Shaping a Helical Minibinder for Enterocin A Immunity

The target was Enterocin A Immunity from Leuconostoc fallax, possibly a single domain of the full protein. Its binding site spanned helices and adjoining loops, mixing hydrophobic and polar side chains. Every structure and outcome described here was computed, not measured.

Target sequence: MNKKDTALFSAIDIAYNDPDVKDNADLARILLNSAKALENGVNRQTIKTKLNNAIVGYSLTHNMKLPAAIVKLHQIISPSAEFSRGIPAIGQWLSR

Starting binder, 87 residues: MERLQRLGQRAVAAARNLVRNPEEPEAVRAFFRAYDDFVDEAERLKPEMTESHRVAAPAVIQYLDPAYELALYLRRLFEREERRRNN

A model of the two together, with the target as the first chain:
């Protein structure tokens, strides 16, 4: 795996081992399958899309809350502060 | 935050309906309305948001981006079609 794949794999591994994530079987399964897919050479962008969909699904069923490790994982898969097309304030939400 | 979750669910449902029914102008209008309602509520709540809420709301918006681009395209198409019928 190259450096970007290794960074993504590490973030997935950390999230999978987070106690709050382990309490959610669907999220844990998606993380595990994503790590396996990354090891098997599945395209990194495909994996990021699947993870983002899972994060959205989790947030929409858990009062818009995310476990801390999932917040950090999201930063790896969507690092841009410029994701605010159509929403003027979204860039400010992503900025540091 | 319960209202924001409900609006997010509505926006996702509207996006899915738009993809399934792209020929219906009401699907486009309903999607834009649901999207705007979610964004407006997120903006209203921003001062109260925790770190996780400040990630979750943009993640939903990011998820909706492809549907938003489709909606823009379809709205332009319907407007051109309307002008042709009126000419």
């Amino acid at each position: 795996m190259n450096k970007k794949d290794t960074a993504l794999f590490s973030a997935i591994d950390i999230a999978y081992n987070d106690p709050d994530v382990k309490d959610n079987a669907d999220l844990a399964r998606i993380l595990l399958n994503s790590a396996k897919a990354l090891e098997n050479g599945v395209n990194r962008q495909t994996i990021k899309t699947k993870l983002n969909n899972a994060i959205v699904g989790y947030s929409l069923t858990h009062n818009m809350k995310l476990p801390a490790a999932i917040v950090k994982l999201h930063q790896i898969i969507s690092p841009s502060a410029e994701f605010s097309r159509g929403i003027p304030a979204i860039g400010q939400w992503l900025s540091r | 935050m319960e209202r924001l979750q409900r609006l997010g669910q509505r926006a996702v449902a509207a996006a899915r309906n738009l993809v399934r029914n792209p020929e219906e102008p009401e699907a486009v209008r309903a999607f834009f309305r649901a999207y705007d309602d979610f964004v407006d509520e997120a903006e209203r709540l921003k001062p109260e948001m925790t770190e996780s809420h400040r990630v979750a709301a943009p993640a939903v918006i990011q998820y909706l981006d492809p549907a938003y681009e489709l909606a823009l395209y379809l709205r332009r198409l319907f407007e051109r079609e309307e002008r042709r019928r009126n000419n």

Initially, the binder's first helix lay against target Leu60 and Met64 and formed hydrogen bonds to the nearby backbone. Its second helix reached target Met64, Ile87 and Trp93, while its third covered a broad surface including target Val56, Lys65, Leu66 and His74. Each mutant carried one binder substitution and was compared with the current lead, at first the starting design.

Glu43Tyr changed a second-helix glutamate that grazed target Ala89 and Trp93. Predicted affinity stayed about the same, and the substitution was not kept. The tyrosine rested on Trp93, and binder Lys46 gained a hydrogen bond to that residue's backbone, with no evident benefit.

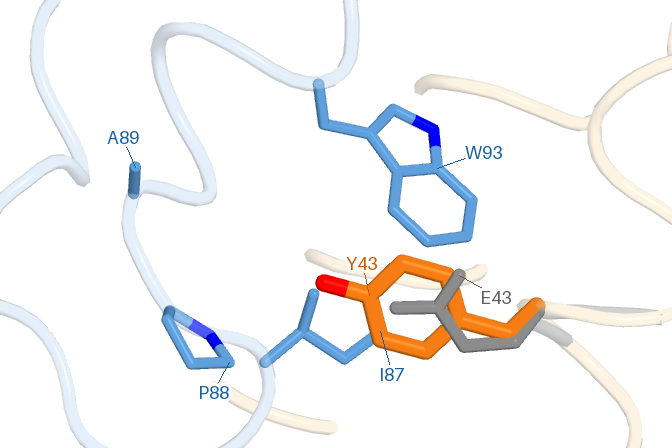
Glu43Tyr, with the old side chain gray, the new one orange, and target residues including Ala89 and Trp93 blue. Throughout, dashed lines are the polar contacts of just the one model drawn; the text follows the consensus of the predictions, so the two can differ.

Phe38Met replaced a second-helix ring that lay against target Met64. It was predicted to be tolerated but was not adopted. Methionine made no lasting target contact, suggesting that the ring's contribution was dispensable.

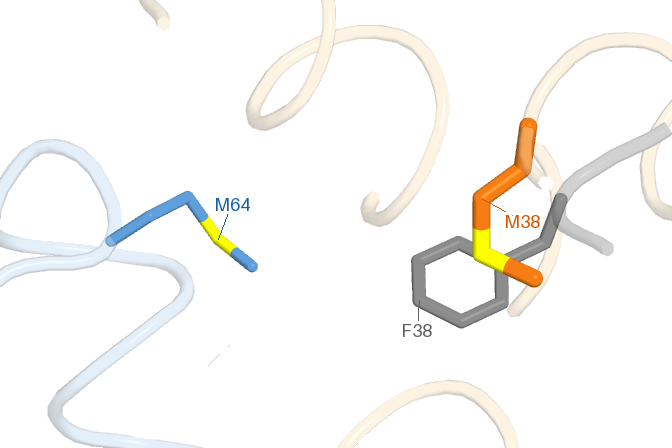
Phe38Met beside target Met64.

In the third helix, His53Glu altered a residue touching target Met64 and Lys65. This mutant was predicted to bind better and became the current lead. Glutamate formed a salt bridge with Lys65, and that pairing of opposite charges probably explained the gain, although binder Lys46 also acquired a hydrogen bond to the backbone of target Trp93.

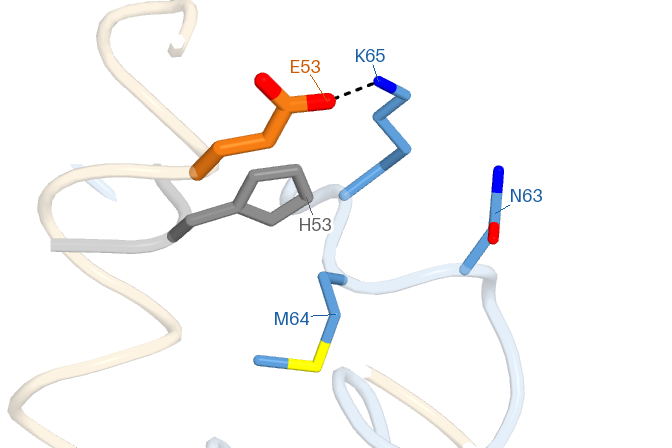
His53Glu with target Asn63, Met64 and Lys65.

Ala57Val enlarged a third-helix residue that only brushed target Met64 and Trp93. Predicted affinity was higher, so valine joined Glu53 in the current lead. Valine itself just skimmed Met64, but binder Ala59 and Gln62 now engaged target Asn52, and binder Val60 met target Val56. The benefit may have come indirectly, from how the helix settled.

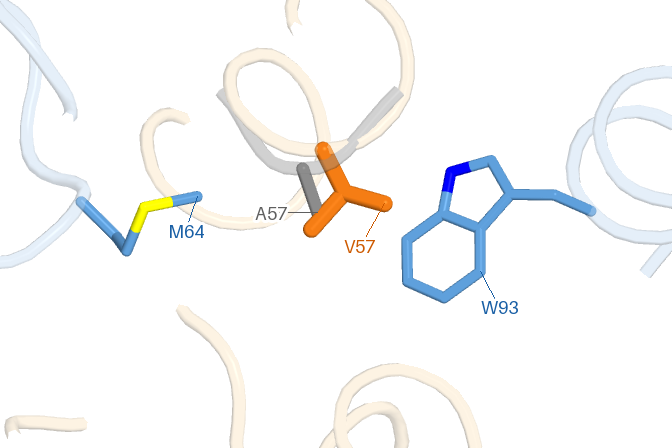
Ala57Val with target Met64 and Trp93.

Glu43Arg reversed the charge of a residue that by now had no stable target contact. It was expected neither to help nor to hurt, and was set aside. Arginine leaned on target Trp93, as tyrosine had, again without apparent reward.

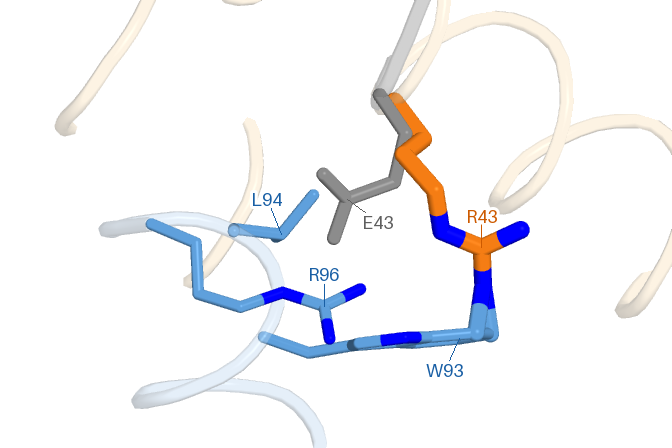
Glu43Arg with target Trp93, Leu94 and Arg96.

Arg54Asp reversed a third-helix charge that also lacked a consistent target partner. The mutant was predicted to bind worse and was dropped. Aspartate found no partner either, yet the binder shifted on the target. Direct contacts did not explain the loss.

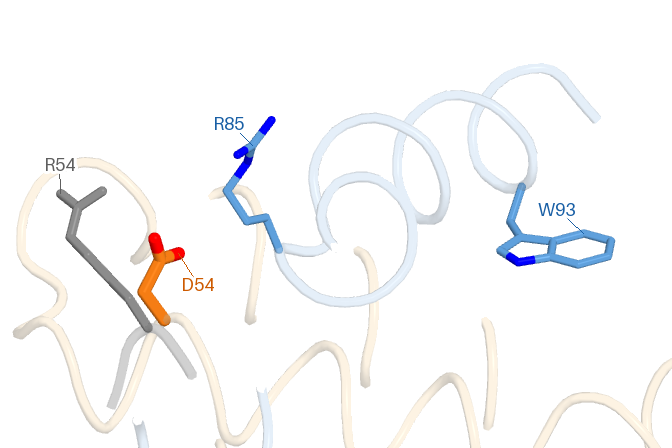
Arg54Asp with target Arg85 and Trp93.

Val55Gln put a polar amide where a third-helix valine nestled against target Leu66 and His74. Predicted affinity was far lower, and valine stayed. Glutamine touched target Val71 instead, while binder Glu51 and Ser52 lost their packing against target Val71 and Leu66, respectively. This patch probably needed a compact hydrophobic group.

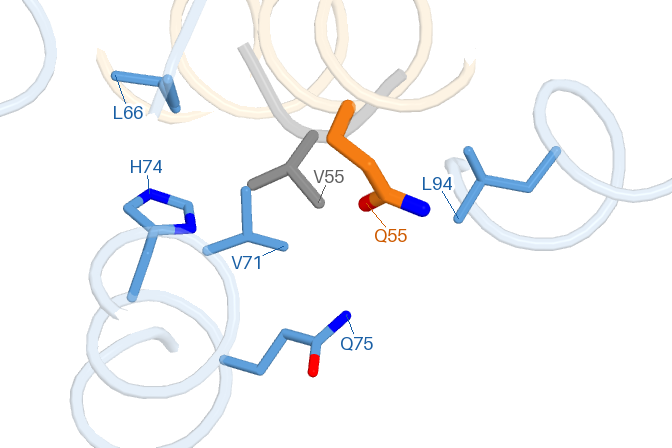
Val55Gln with target Leu66, Val71 and His74.

Ala59Lys lengthened a third-helix residue whose backbone hydrogen-bonded to target Asn52. The substitution was predicted to be damaging and was discarded. Lysine made hydrogen bonds to target Asn52 and His74 and touched target Ile55, but the binder moved, losing packing at its own Glu53, Val60 and Gln62. Accommodating the long chain apparently cost more than its bonds returned.

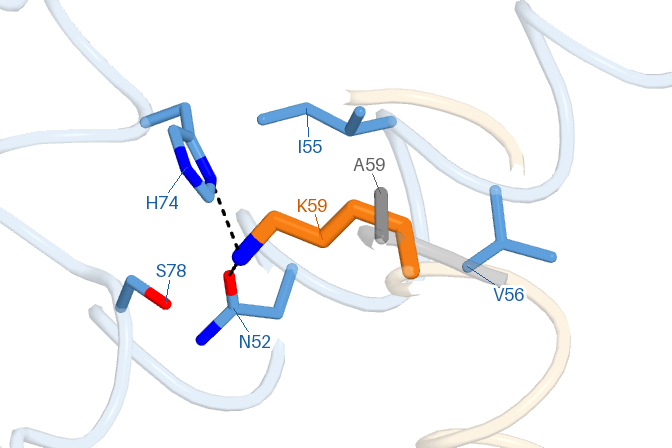
Ala59Lys with target Asn52, Ile55 and His74.

Asp65Glu extended a third-helix acid that had no regular contact with the target. Predicted binding was essentially unchanged, so the current lead stood. Glutamate reached target Ile87, a contact that seemed to add little.

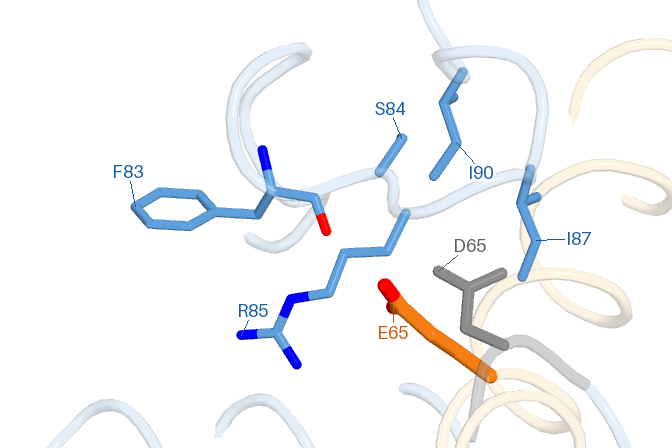
Asp65Glu with target Phe83, Ile87 and Ile90.

Ala56Glu introduced a charge where a third-helix methyl group sat against target Met64 and Leu66. It was expected to hurt severely and was rejected. Glutamate contacted target Ser59 and Leu66 and hydrogen-bonded to target His74, but the binder shifted, and both this position and binder Leu4 lost Met64. A larger, charged group probably fitted poorly in this hydrophobic space.

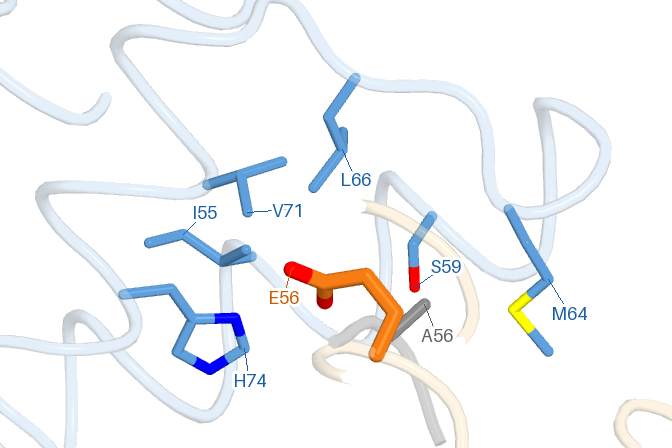
Ala56Glu with target Ser59, Met64, Leu66 and His74.

Glu51Leu removed the charge from a third-helix residue resting on target Val71. It was predicted to be tolerated, though it was not retained. Leucine touched the same valine, suggesting that glutamate's hydrocarbon portion already served well enough.

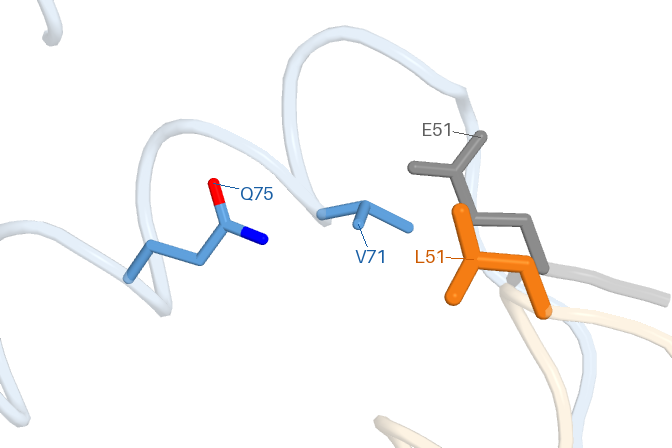
Glu51Leu with target Val71 and Gln75.

Glu53Lys reversed the charge that paired with target Lys65, at a residue also touching target Met64. Predicted affinity was lower, and glutamate remained. Lysine kept the Met64 contact but lost the salt bridge. Since glutamate had outperformed both histidine and lysine, negative charge was the likely advantage here.

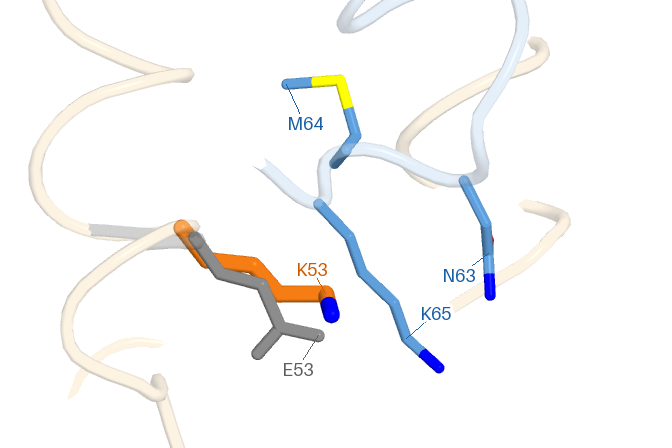
Glu53Lys with target Asn63, Met64 and Lys65.

Tyr68Phe took the hydroxyl from a third-helix ring with no persistent target contact. The mutant was predicted to bind about equally well and was not taken forward. Phenylalanine likewise found no steady partner, so the hydroxyl seemed unimportant in this arrangement.

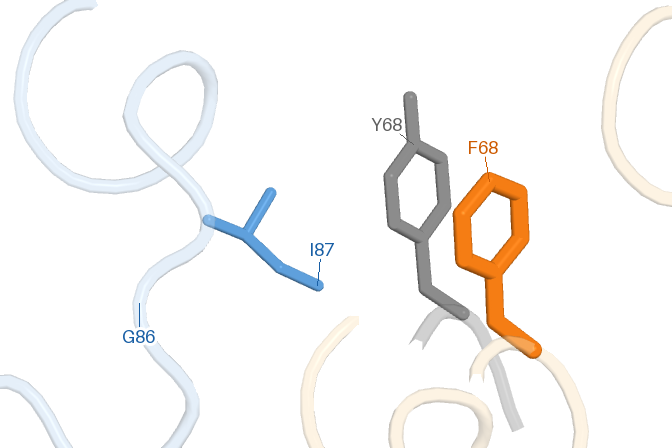
Tyr68Phe with target Gly86 and Ile87.

Ala56Ile placed a branched hydrophobic residue where alanine met target Met64 and Leu66. This mutant was predicted to bind worse, and alanine was kept. Isoleucine preserved both contacts and added target Ser59, but the binder was displaced and its Glu2 lost a backbone hydrogen bond to target Asn63. Together with the glutamate result, this suggested a size limit, with charge perhaps an additional penalty.

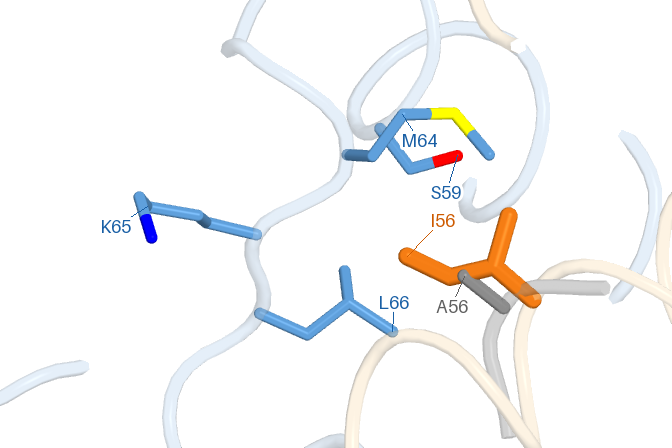
Ala56Ile with target Ser59, Met64 and Leu66.

Val57Trp set a large aromatic ring where valine lightly touched target Met64. It was expected to hurt and was not adopted. Tryptophan also only grazed Met64, while the binder moved and lost two gains that had accompanied valine: its Ala59 bond to target Asn52 and its Val60 contact with target Val56. Moderate bulk apparently seated the helix better than either alanine or tryptophan.

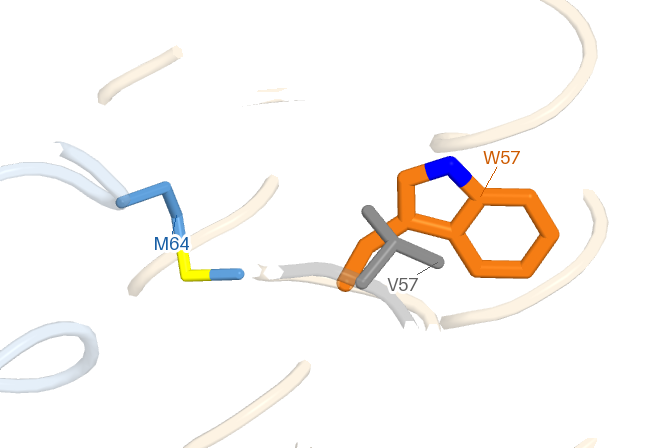
Val57Trp near target Met64, with the old binder overlaid on the new pose.

Pro58Thr replaced a third-helix proline that had no firm target contact in the current lead. Predicted affinity was far higher, and the substitution was carried forward. Threonine packed against target His74, while binder Gln62 and Glu51 gained hydrogen bonds to target His74 and Gln75, respectively, although a few other contacts lapsed. Proline lacks the backbone amide hydrogen used in helical bonding, so its removal may have helped the helix fit this surface.

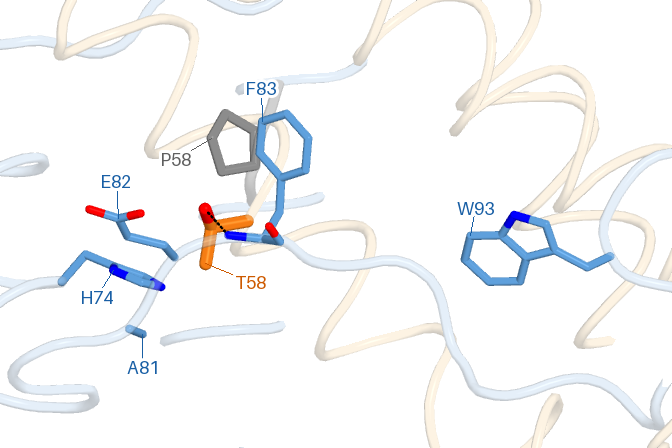
Pro58Thr with target His74, Phe83 and Trp93.

Tyr35His exchanged a second-helix ring that no longer touched the target consistently. Predicted affinity hardly moved, leaving the current lead in place. Histidine brushed target Ala89 and binder Thr58 gained a hydrogen bond to target Trp93, while binder Tyr68 lost a contact with target Ile87. These changes may have offset one another.

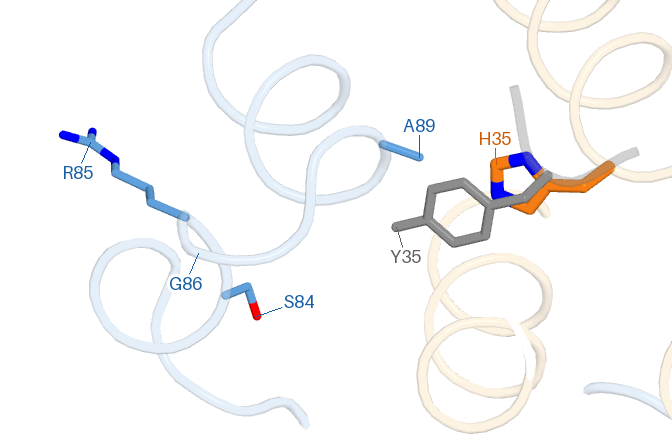
Tyr35His with target Arg85, Gly86 and Ala89.

Asp36Glu lengthened a second-helix acid with no settled target partner. It was predicted to be neutral and was not kept. Glutamate also stayed unengaged, as might be expected of a conservative change outside the contact surface.

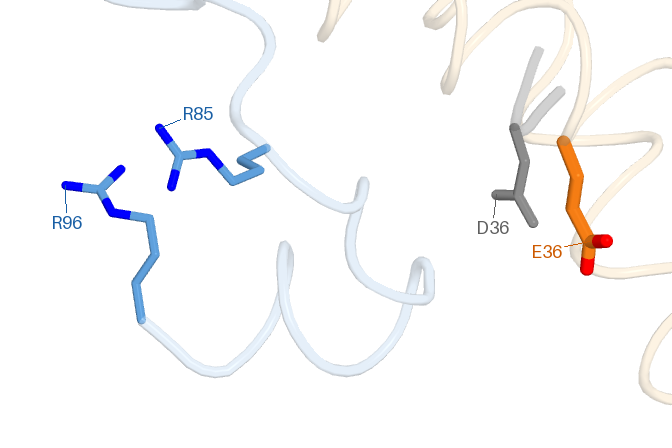
Asp36Glu with target Arg85 and Arg96.

The best design overall combined His53Glu, Ala57Val and Pro58Thr. It was predicted to bind far better than the starting design, and its interface was modelled with confidence.

Final binder sequence: MERLQRLGQRAVAAARNLVRNPEEPEAVRAFFRAYDDFVDEAERLKPEMTESERVAVTAVIQYLDPAYELALYLRRLFEREERRRNN

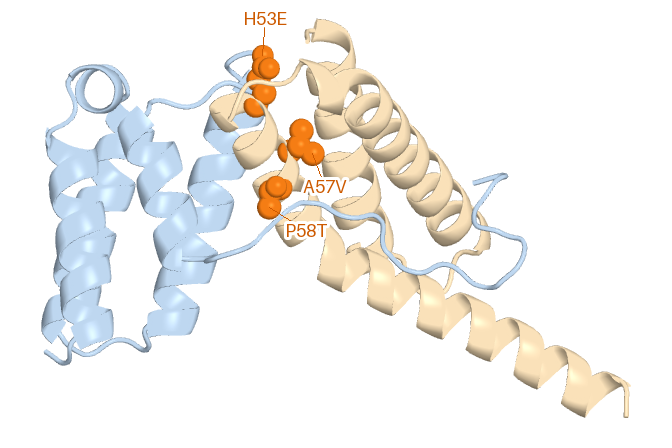
The final complex, with the target pale blue, the binder pale orange, and the side chains changed by His53Glu, Ala57Val and Pro58Thr as orange spheres.

The predictions favored a binder whose third helix fitted closely against target Met64, Leu66, Val71 and His74. That meant a compact hydrophobic valine at binder position 55, a small alanine at 56, and an acid at 53 to pair with target Lys65. Valine was preferred at 57, threonine over proline at 58, and alanine over lysine at 59. In the first helix, binder Leu4, Gln5, Gln9 and Val12 supplied packing and hydrogen bonds around target Leu60 and Met64, although alternatives there went untested.

The predictions disfavored a longer polar residue at binder position 55, bulk or charge at 56, a large ring at 57, lysine at 53 or 59, and aspartate in place of Arg54. Extra contacts with target Ile87 or Trp93 brought no clear benefit. New contacts seemed worthwhile mainly when the central helix remained well seated.